The target is a fungal-type protein kinase domain-containing protein from Aspergillus, and the sequence shown may cover just one of its domains.

Target sequence: MSLIADDICLTRLWENAQKPGDERAVVRLWGHLLIKHLFPGKDWVVFYKPPPEDCPRQRLDITIEHYNIRDDSVDVDVDVDRMAFCVYEPVAVDPSLQYLDGLTRHAFAVCMAYLLGHPNLSKVYAFTAFGTKFRVWSYSREDEFLVPLFGSVDGSDSRDYVNIHSPEASRINGVVQLMKNECGTHD

Starting sequence of the 64-residue minibinder: MSRYAAEYFRNLTPEQLKQLIKRLRKLLKRIKSRKNPDEYYIEWLEELIEFVIEVLEEKEEEEE

Predicted starting complex, target first:
């Protein structure tokens, strides 16, 4: 049973994302999946980071933050306590080994910078994706590189990527639940 | 490589960038000391360190 097989809307979006050259279809699919299915709660904020002016449309970065609202009695303490990045290429159909390595290293650099800027976080997660395929990584301050939640440590092997319309994609639910439990289980 | 990550580093303070450079240099030293060091990773780390230093210098100029 694939992640999206029981959802007509996601299945239609996935079918449209199979059309060559339609990057908007891929963006719609990932946006709907992330916002409505994986991280739907009010305390989850999903937003797109625009590409730099000198590098338009090479990669799209999506940031997924959980806002911790702790005490409303005096000052509301609203901090980011969970972060995931989804770094994807909407039109890459058959990416080169060098492209996937670059995608993975971009995710690594972003994770490092984010953790350093948020000293109260100990770990972040990264989704790397091309088209409708993805991998999931974690990164903690003591890690030397991204740690894969599945597949090999090799960031450049497209065979380790999972299509969201495949039986293996259901493992993403376990990853998302892990992320949500870490936010909710402070103790 | 590092150009598309630039905004993430530019959001860091000079002190945070100095901390990042220190961590990256420590990591680079650890990778280089291994029996079969990953030459590609070494080169990538060296390029990343140079980029972060450039961001730091740019921010320190802006403080003037």
């Amino acid at each position: 049973m694939s992640l999206i097989a029981d959802d007509i809307c996601l299945t239609r979006l996935w079918e449209n994302a199979q059309k060559p050259g339609d990057e908007r279809a891929v963006v719609r699919l990932w946006g709907h999946l992330l916002i409505k299915h994986l991280f739907p709660g009010k305390d989850w904020v999903v937003f797109y980071k625009p590409p730099p002016e000198d590098c338009p449309r090479q990669r799209l970065d999506i940031t997924i933050e959980h806002y911790n609202i702790r005490d409303d009695s005096v000052d509301v303490d609203v901090d980011v306590d969970r972060m995931a990045f989804c770094v994807y290429e909407p039109v890459a159909v058959d990416p080169s080994l060098q492209y996937l390595d670059g995608l993975t290293r971009h995710a690594f650099a972003v994770c490092m910078a984010y953790l350093l800027g948020h000293p109260n976080l100990s770990k972040v997660y990264a989704f790397t994706a091309f088209g409708t395929k993805f991998r999931v990584w974690s990164y903690s301050r003591e890690d030397e590189f991204l740690v894969p939640l599945f597949g090999s440590v090799d960031g450049s092997d497209s065979r380790d990527y999972v299509n969201i319309h495949s039986p293996e994609a259901s493992r993403i639910n376990g990853v998302v639940q892990l992320m949500k439990n870490e936010c909710g289980t402070h103790d | 490589m590092s150009r598309y990550a630039a905004e993430y580093f530019r959001n860091l303070t000079p002190e945070q960038l100095k901390q990042l450079i220190k961590r990256l240099r420590k990591l680079l030293k650890r990778i280089k000391s291994r029996k079969n060091p990953d030459e590609y990773y070494i080169e990538w780390l060296e390029e990343l360190i140079e980029f972060v230093i450039e961001v730091l210098e740019e921010k320190e100029e802006e403080e003037e």

The site centres on a target helix running through Arg105, Phe108, Ala109, Val110, Met112, Ala113 and Leu116. Its largely nonpolar face is flanked by Lys49 and Asp61 on one side and by a loop carrying Glu144 and Phe145 on the other. The binder meets it with three helices. All structures and binding effects described here are inferred by computation, not observed in experiments. Each variant is built on, and compared with, the best design so far, called the parent sequence.

What does p.Phe9Trp, in the binder's first helix, do to the design?

Prediction: Predicted affinity falls, and Phe9 stays. The phenyl ring lies against target Ala109 and Ala113, whose small side chains let it approach the helix closely. Tryptophan may be too bulky there, although the variant yields no reliable model of the complex to check this.

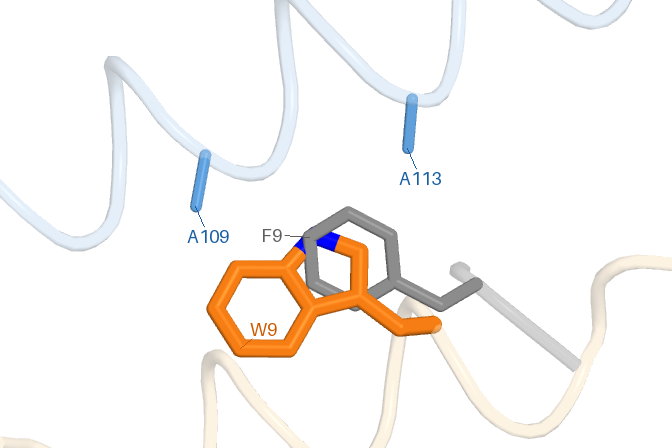
The p.Phe9Trp mutation beside target Ala109 and Ala113, with the old side chain gray, the new one orange and target residues blue. Each close-up shows one of several predicted models, with close polar atoms joined by dashes; a bond that most other predictions lack is treated as absent in the text.

How do p.Leu27Thr and p.Arg30Tyr, both in the second helix, fare together?

Prediction: Predicted affinity falls sharply, so neither is kept. In the parent sequence, Leu27 rests against target Glu144 and Arg30 forms a salt bridge with it. The variant cannot be placed with confidence. Losing the positive charge and shortening the leucine could each contribute.

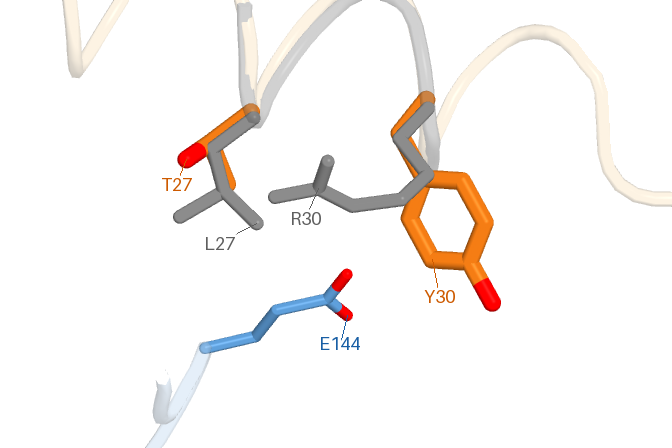
The p.Leu27Thr and p.Arg30Tyr mutations beside target Glu144.

What if p.Leu12Tyr puts a ring in the loop after the first helix?

Prediction: Predicted affinity falls, and Leu12 remains. The leucine touches target Ala113 and Leu116. Tyrosine keeps both contacts, reaches Gly117 and hydrogen-bonds to the Ala113 backbone. These added contacts do not explain the decline.

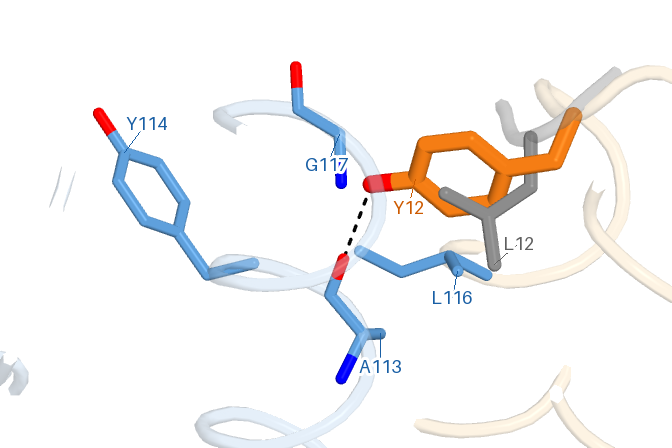
The p.Leu12Tyr mutation near target Ala113, Leu116 and Gly117.

What follows when p.Tyr41Phe removes a hydroxyl in the third helix?

Prediction: Predicted affinity rises, and this variant becomes the parent sequence. Tyr41 lies against target Phe108 and Phe145 and hydrogen-bonds to the Glu144 backbone, whereas Phe41 retains only the Phe145 contact. Elsewhere, binder Tyr4 gains contact with target Asp61, and binder Gln16 leaves target Leu116. The contacts offer no clear reason for the gain, but the hydrogen bond may not repay the cost of taking a hydroxyl out of water.

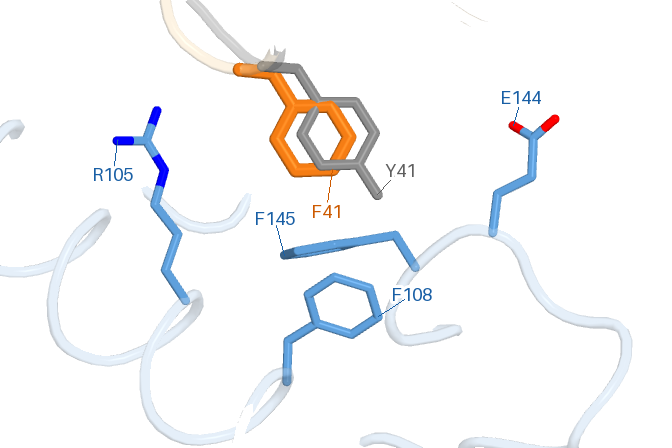
The p.Tyr41Phe mutation among target Arg105, Phe108, Glu144 and Phe145.

How does the design respond to p.Arg3Tyr, p.Tyr4Pro, p.Glu7Tyr and p.Tyr8Gln in the first helix?

Prediction: Predicted affinity is about the same, and the parent sequence stands. Position 3 loses a salt bridge to target Asp54, and Pro4 gives up the tyrosine's packing against target Pro51, Pro52, Asp61 and His106. Tyr7 still meets target Lys49, while Gln8 still meets Phe85 and Val110. Why the losses cost so little is unclear.

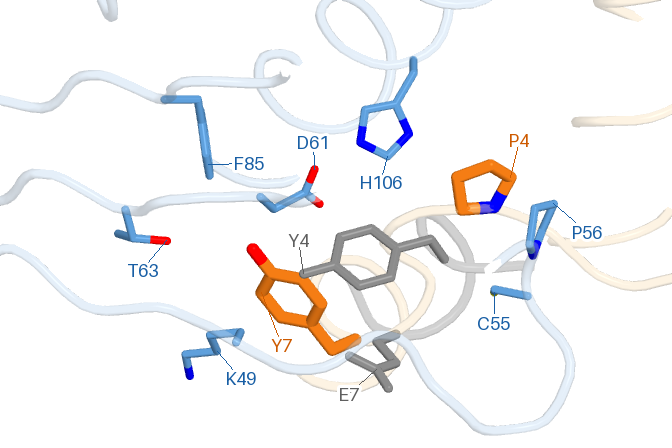
The p.Tyr4Pro and p.Glu7Tyr mutations near target Lys49, Asp61 and His106.

What comes of pairing p.Gln19Val in the second helix with p.Trp44Gln in the third?

Prediction: The pair lowers predicted affinity and is dropped. Position 19 only grazes target Leu116 with either side chain. Trp44, however, lies against target Arg105 and Phe108, and glutamine finds no lasting contact. A broad indole suits both an arginine and a phenyl ring, so its loss is the likelier cause.

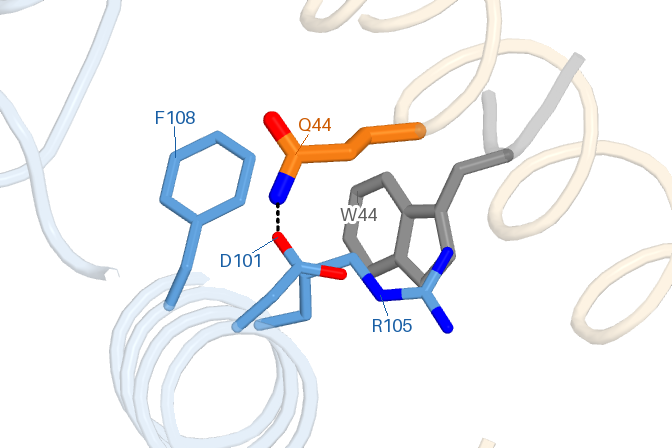
The p.Trp44Gln mutation beside target Asp101, Arg105 and Phe108.

What about p.Tyr4Trp in the first helix with p.Arg23Asp in the second?

Prediction: Predicted affinity holds roughly level, and neither mutation is adopted. Trp4 keeps target Pro51 and Asp61 while exchanging Pro52 and His106 for Gln58. Arg23 only brushes target Arg141 in this parent sequence, and Asp23 only brushes Leu116, which may be why the charge reversal seems tolerated.

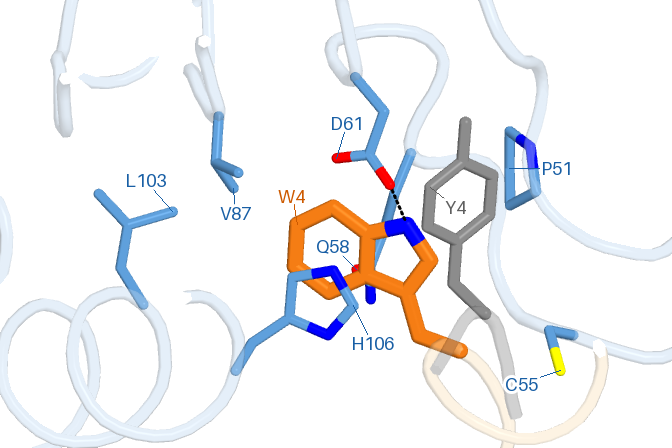
The p.Tyr4Trp mutation near target Pro51, Gln58, Asp61 and His106.

Where do p.Tyr4Asn, p.Phe9Leu, p.Leu12Ile and p.Arg23Gln, spanning the first two helices, take the design?

Prediction: There is a large fall in predicted affinity, and all four are discarded. The binder loses the Tyr4 ring beside target Pro51 and Pro52 and the Phe9 ring on target Ala113, while its side chain against target Leu116 changes shape. Several packing surfaces may weaken at once, but no dependable pose emerges to show it.

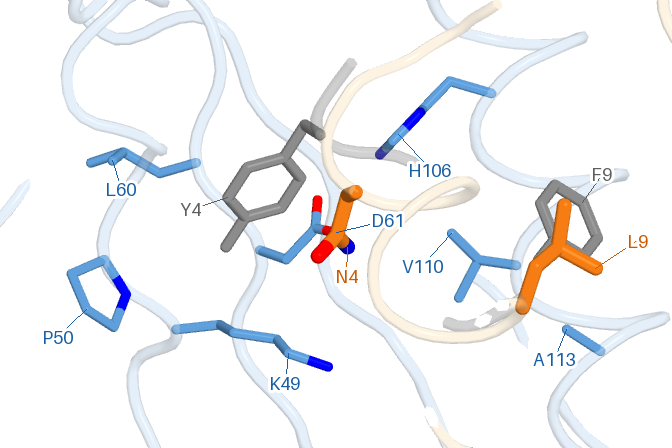
The p.Tyr4Asn and p.Phe9Leu mutations, overlaid on the parent sequence's pose, near target Asp61, His106, Val110 and Ala113.

What does the first-helix mutation p.Tyr8Gln do alone?

Prediction: Predicted affinity falls, so Tyr8 is retained. The tyrosine spans target Phe85 and Val110, whereas glutamine reaches only Val110 and probably covers this nonpolar patch less well. In the earlier variant carrying it, Gln8 touches both, suggesting that its effect depends on its neighbours.

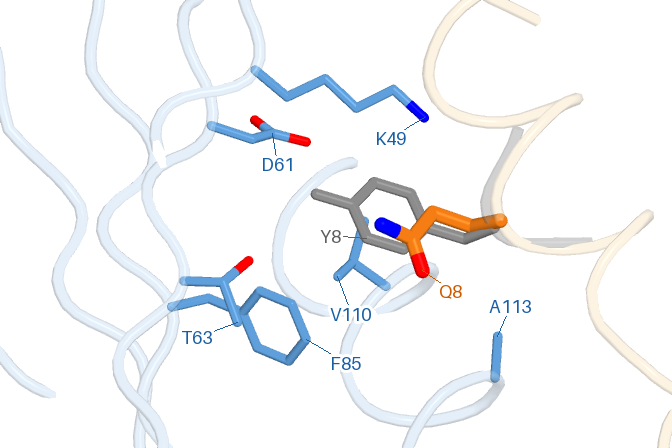
The p.Tyr8Gln mutation near target Lys49, Asp61, Phe85 and Val110.

What happens when p.Leu12Tyr in the loop joins p.Phe41Leu in the third helix?

Prediction: Predicted affinity falls steeply, leaving the parent sequence unchanged. The mutations alter the side chains on target Ala113 and Leu116 and on target Phe145, and the new arrangement is uncertain. Tyr12 alone gives a milder decline in the starting design, so losing the ring at position 41 plausibly adds to the cost.

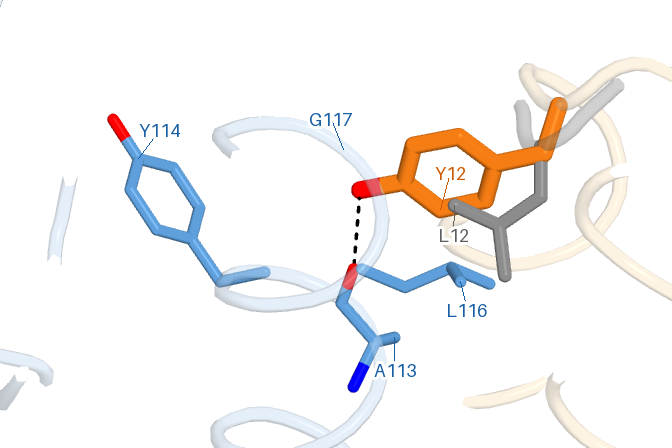
The p.Leu12Tyr mutation beside target Ala113, Tyr114, Leu116 and Gly117.

What is the effect of p.Glu7Ala in the first helix with p.Tyr40Ser in the third?

Prediction: Predicted affinity rises sharply, and both enter the parent sequence. Ala7 gives up the glutamate's contact with target Lys49, and binder Tyr4 loses target Asp61. Where Tyr40 only skims target Arg105, Ser40 hydrogen-bonds to it. A short hydroxyl side chain may fit beside that arginine better, and alanine generally favors helices, but the credit cannot be divided.

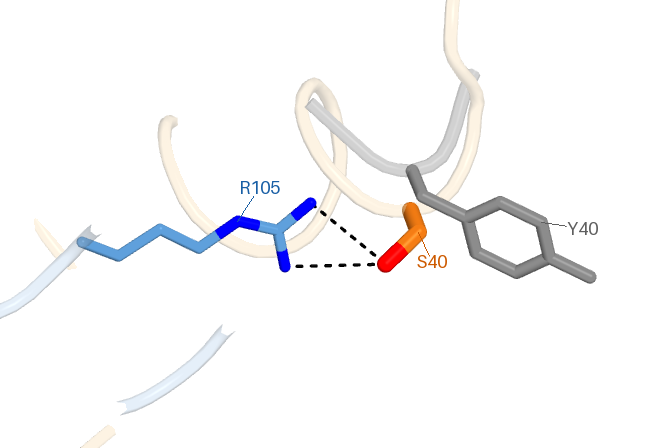
The p.Tyr40Ser mutation beside target Arg105.

How do p.Arg30Tyr in the second helix and p.Trp44Tyr in the third perform?

Prediction: They bring a large fall in predicted affinity and are set aside. Tyr30 touches target Glu144 but cannot replace the salt bridge. Tyr44 keeps target Arg105 and Phe108 and adds a hydrogen bond to the Arg105 backbone, but loses Ala109. The missing charge, the smaller ring or both apparently outweigh that bond.

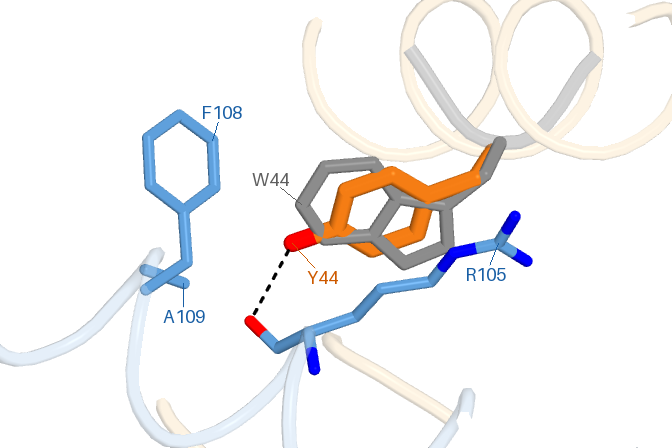
The p.Trp44Tyr mutation against target Arg105, Phe108 and Ala109.

What if the same two helices instead receive p.Leu27Tyr and p.Trp44Gln?

Prediction: Predicted affinity falls far below that of the parent sequence, which stays. Leu27 and Trp44 both touch target Phe108, with Leu27 also reaching Glu144 and Trp44 reaching Arg105 and Ala109. The variant has no trustworthy pose, but disturbing two partners of the same ring could account for the loss.

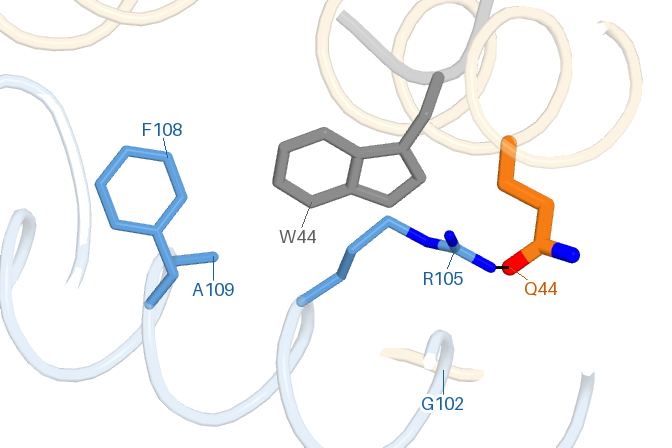
The p.Trp44Gln mutation near target Gly102, Arg105, Phe108 and Ala109.

What results from p.Phe9Arg, p.Gln16Asn, p.Leu27Gly and p.Phe41Leu, spread over all three helices?

Prediction: Predicted affinity falls heavily, and none is carried forward. In the parent sequence, these positions meet target Ala113, the Leu116 backbone, Phe108 and Phe145, respectively. The new contacts cannot be modelled reliably. A charge on a nonpolar patch and a flexible glycine within a helix are both plausible liabilities.

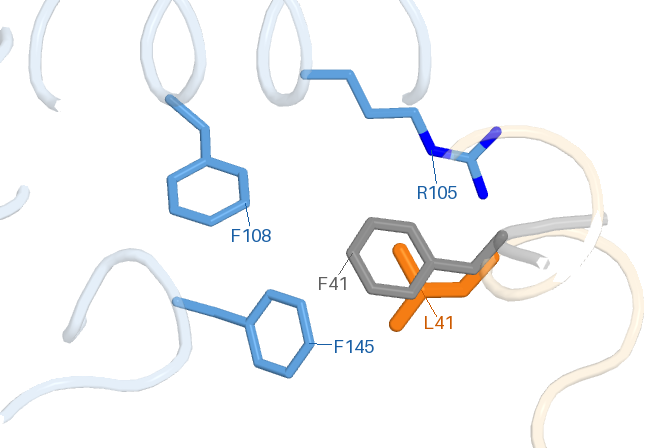
The p.Phe41Leu mutation among target Arg105, Phe108 and Phe145.

How does p.Leu48Tyr, further along the third helix, affect the design?

Prediction: Predicted affinity falls, and Leu48 stays. Leucine hardly reaches target Met112, while tyrosine contacts Ala109 and hydrogen-bonds to its backbone. The contacts leave the result unexplained, though the larger ring might disturb the binder's own packing.

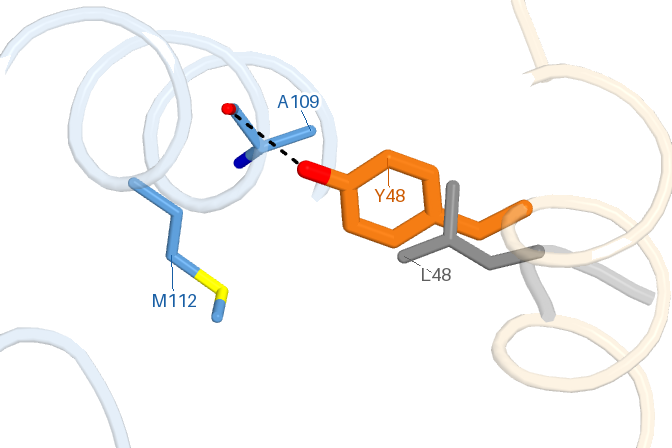
The p.Leu48Tyr mutation beside target Ala109 and Met112.

What do p.Ala5Ser, p.Gln16Trp, p.Leu20Val and p.Trp44Ala do across the three helices?

Prediction: Together they lower predicted affinity and are not kept. The binder shifts, with Ser5 still at the fringe of the interface. Trp16 hydrogen-bonds to the target backbone at Ala113 instead of Leu116 and reaches Gly117 and His118. Val20 trades target Met112 for Ala113, and Ala44 retains only Arg105.

Binder Arg3 and Tyr4 gain contacts, but Tyr8 loses a hydrogen bond to target Asp61, Leu12 leaves Ala113 and Leu27 leaves Phe108. Poorer coverage of target Phe108 and Met112 may contribute to the decline.

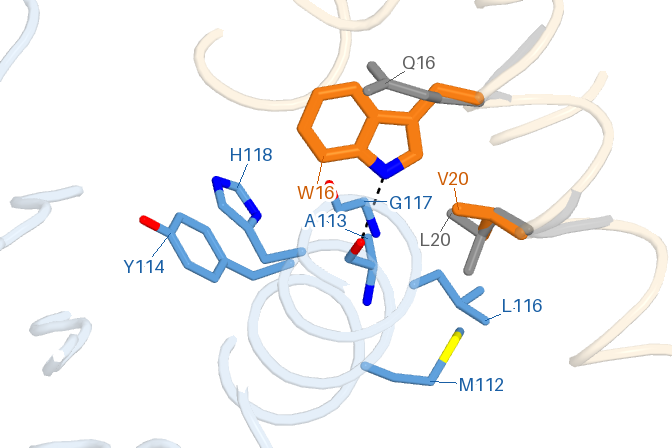
The p.Gln16Trp and p.Leu20Val mutations near target Met112, Ala113, Leu116 and His118, with the old binder overlaid on the new pose.

What happens with p.Ala5Leu and p.Phe9Tyr in the first helix, plus p.Leu20Ile and p.Ile31Lys in the second?

Prediction: Predicted affinity rises, and all four are kept. Ala5 scarcely meets target His106, whereas Leu5 rests on Ala109. Tyr9 preserves the ring contact with target Ala113, adds Ala109 and hydrogen-bonds to its backbone. Ile20 keeps target Met112 and Leu116, and position 31 still only grazes Glu144.

Elsewhere, binder Arg3 gains target Pro52 and binder Leu24 gains Phe108, while binder Arg34 loses its salt bridge to Glu144 and Trp44 leaves Ala109. A closer fit of the first helix around target Ala109 is a reasonable explanation, though no mutation is tested alone.

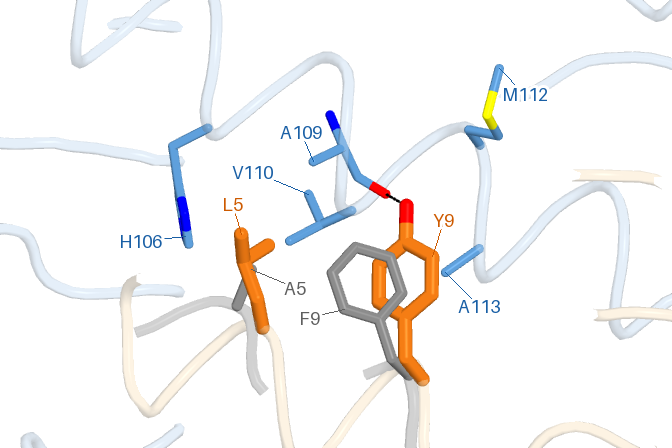
The p.Phe9Tyr and p.Ala5Leu mutations near target His106, Ala109 and Ala113.

This variant is the best design overall, with a confidently modelled interface and a predicted affinity far above that of the start. It carries p.Ala5Leu, p.Glu7Ala, p.Phe9Tyr, p.Leu20Ile, p.Ile31Lys, p.Tyr40Ser and p.Tyr41Phe.

Final sequence: MSRYLAAYYRNLTPEQLKQIIKRLRKLLKRKKSRKNPDESFIEWLEELIEFVIEVLEEKEEEEE

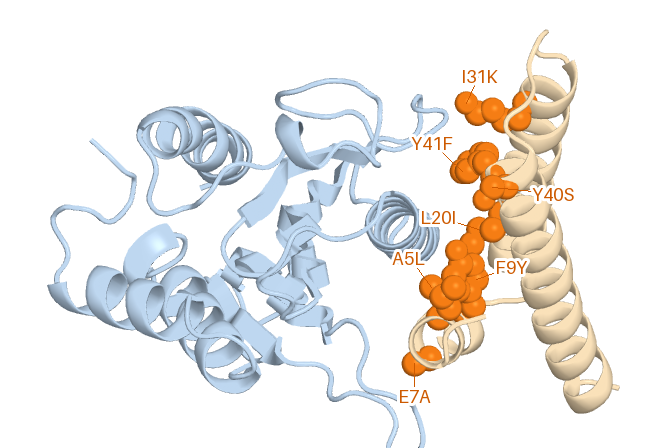
The whole final complex, with the target pale blue, the binder pale orange and side chains that differ from the start as orange spheres.

The predictions favor a binder that covers the target's central helix with nonpolar side chains of suitable size. Leu5, Tyr9 and Leu12 cover target Ala109 and Ala113, while aliphatic residues at 20, 24 and 27 cover Phe108, Met112 and Leu116. Phe41 and Trp44 supply rings for target Arg105, Phe108 and Phe145. Phenylalanine over tyrosine at 41 is the only gain traced to a single mutation.

Around this core, the favored design has Tyr8 against target Val110 and hydrogen-bonded to Asp61, a positive Arg30 for target Glu144, and a small polar Ser40 for target Arg105, introduced together with Ala7. Binder positions 3, 4 and 23 also make contacts but appear more tolerant of change.

The predictions disfavor tryptophan at 9, tyrosine at 12 or 48, and glutamine alone at 8. Every variant that replaces Leu27, Arg30 or Trp44, or puts leucine at 41, also loses predicted affinity, though always alongside other mutations. An extra hydrogen bond is not sufficient reason to choose a side chain, since several variants gain one and are still predicted to bind more weakly.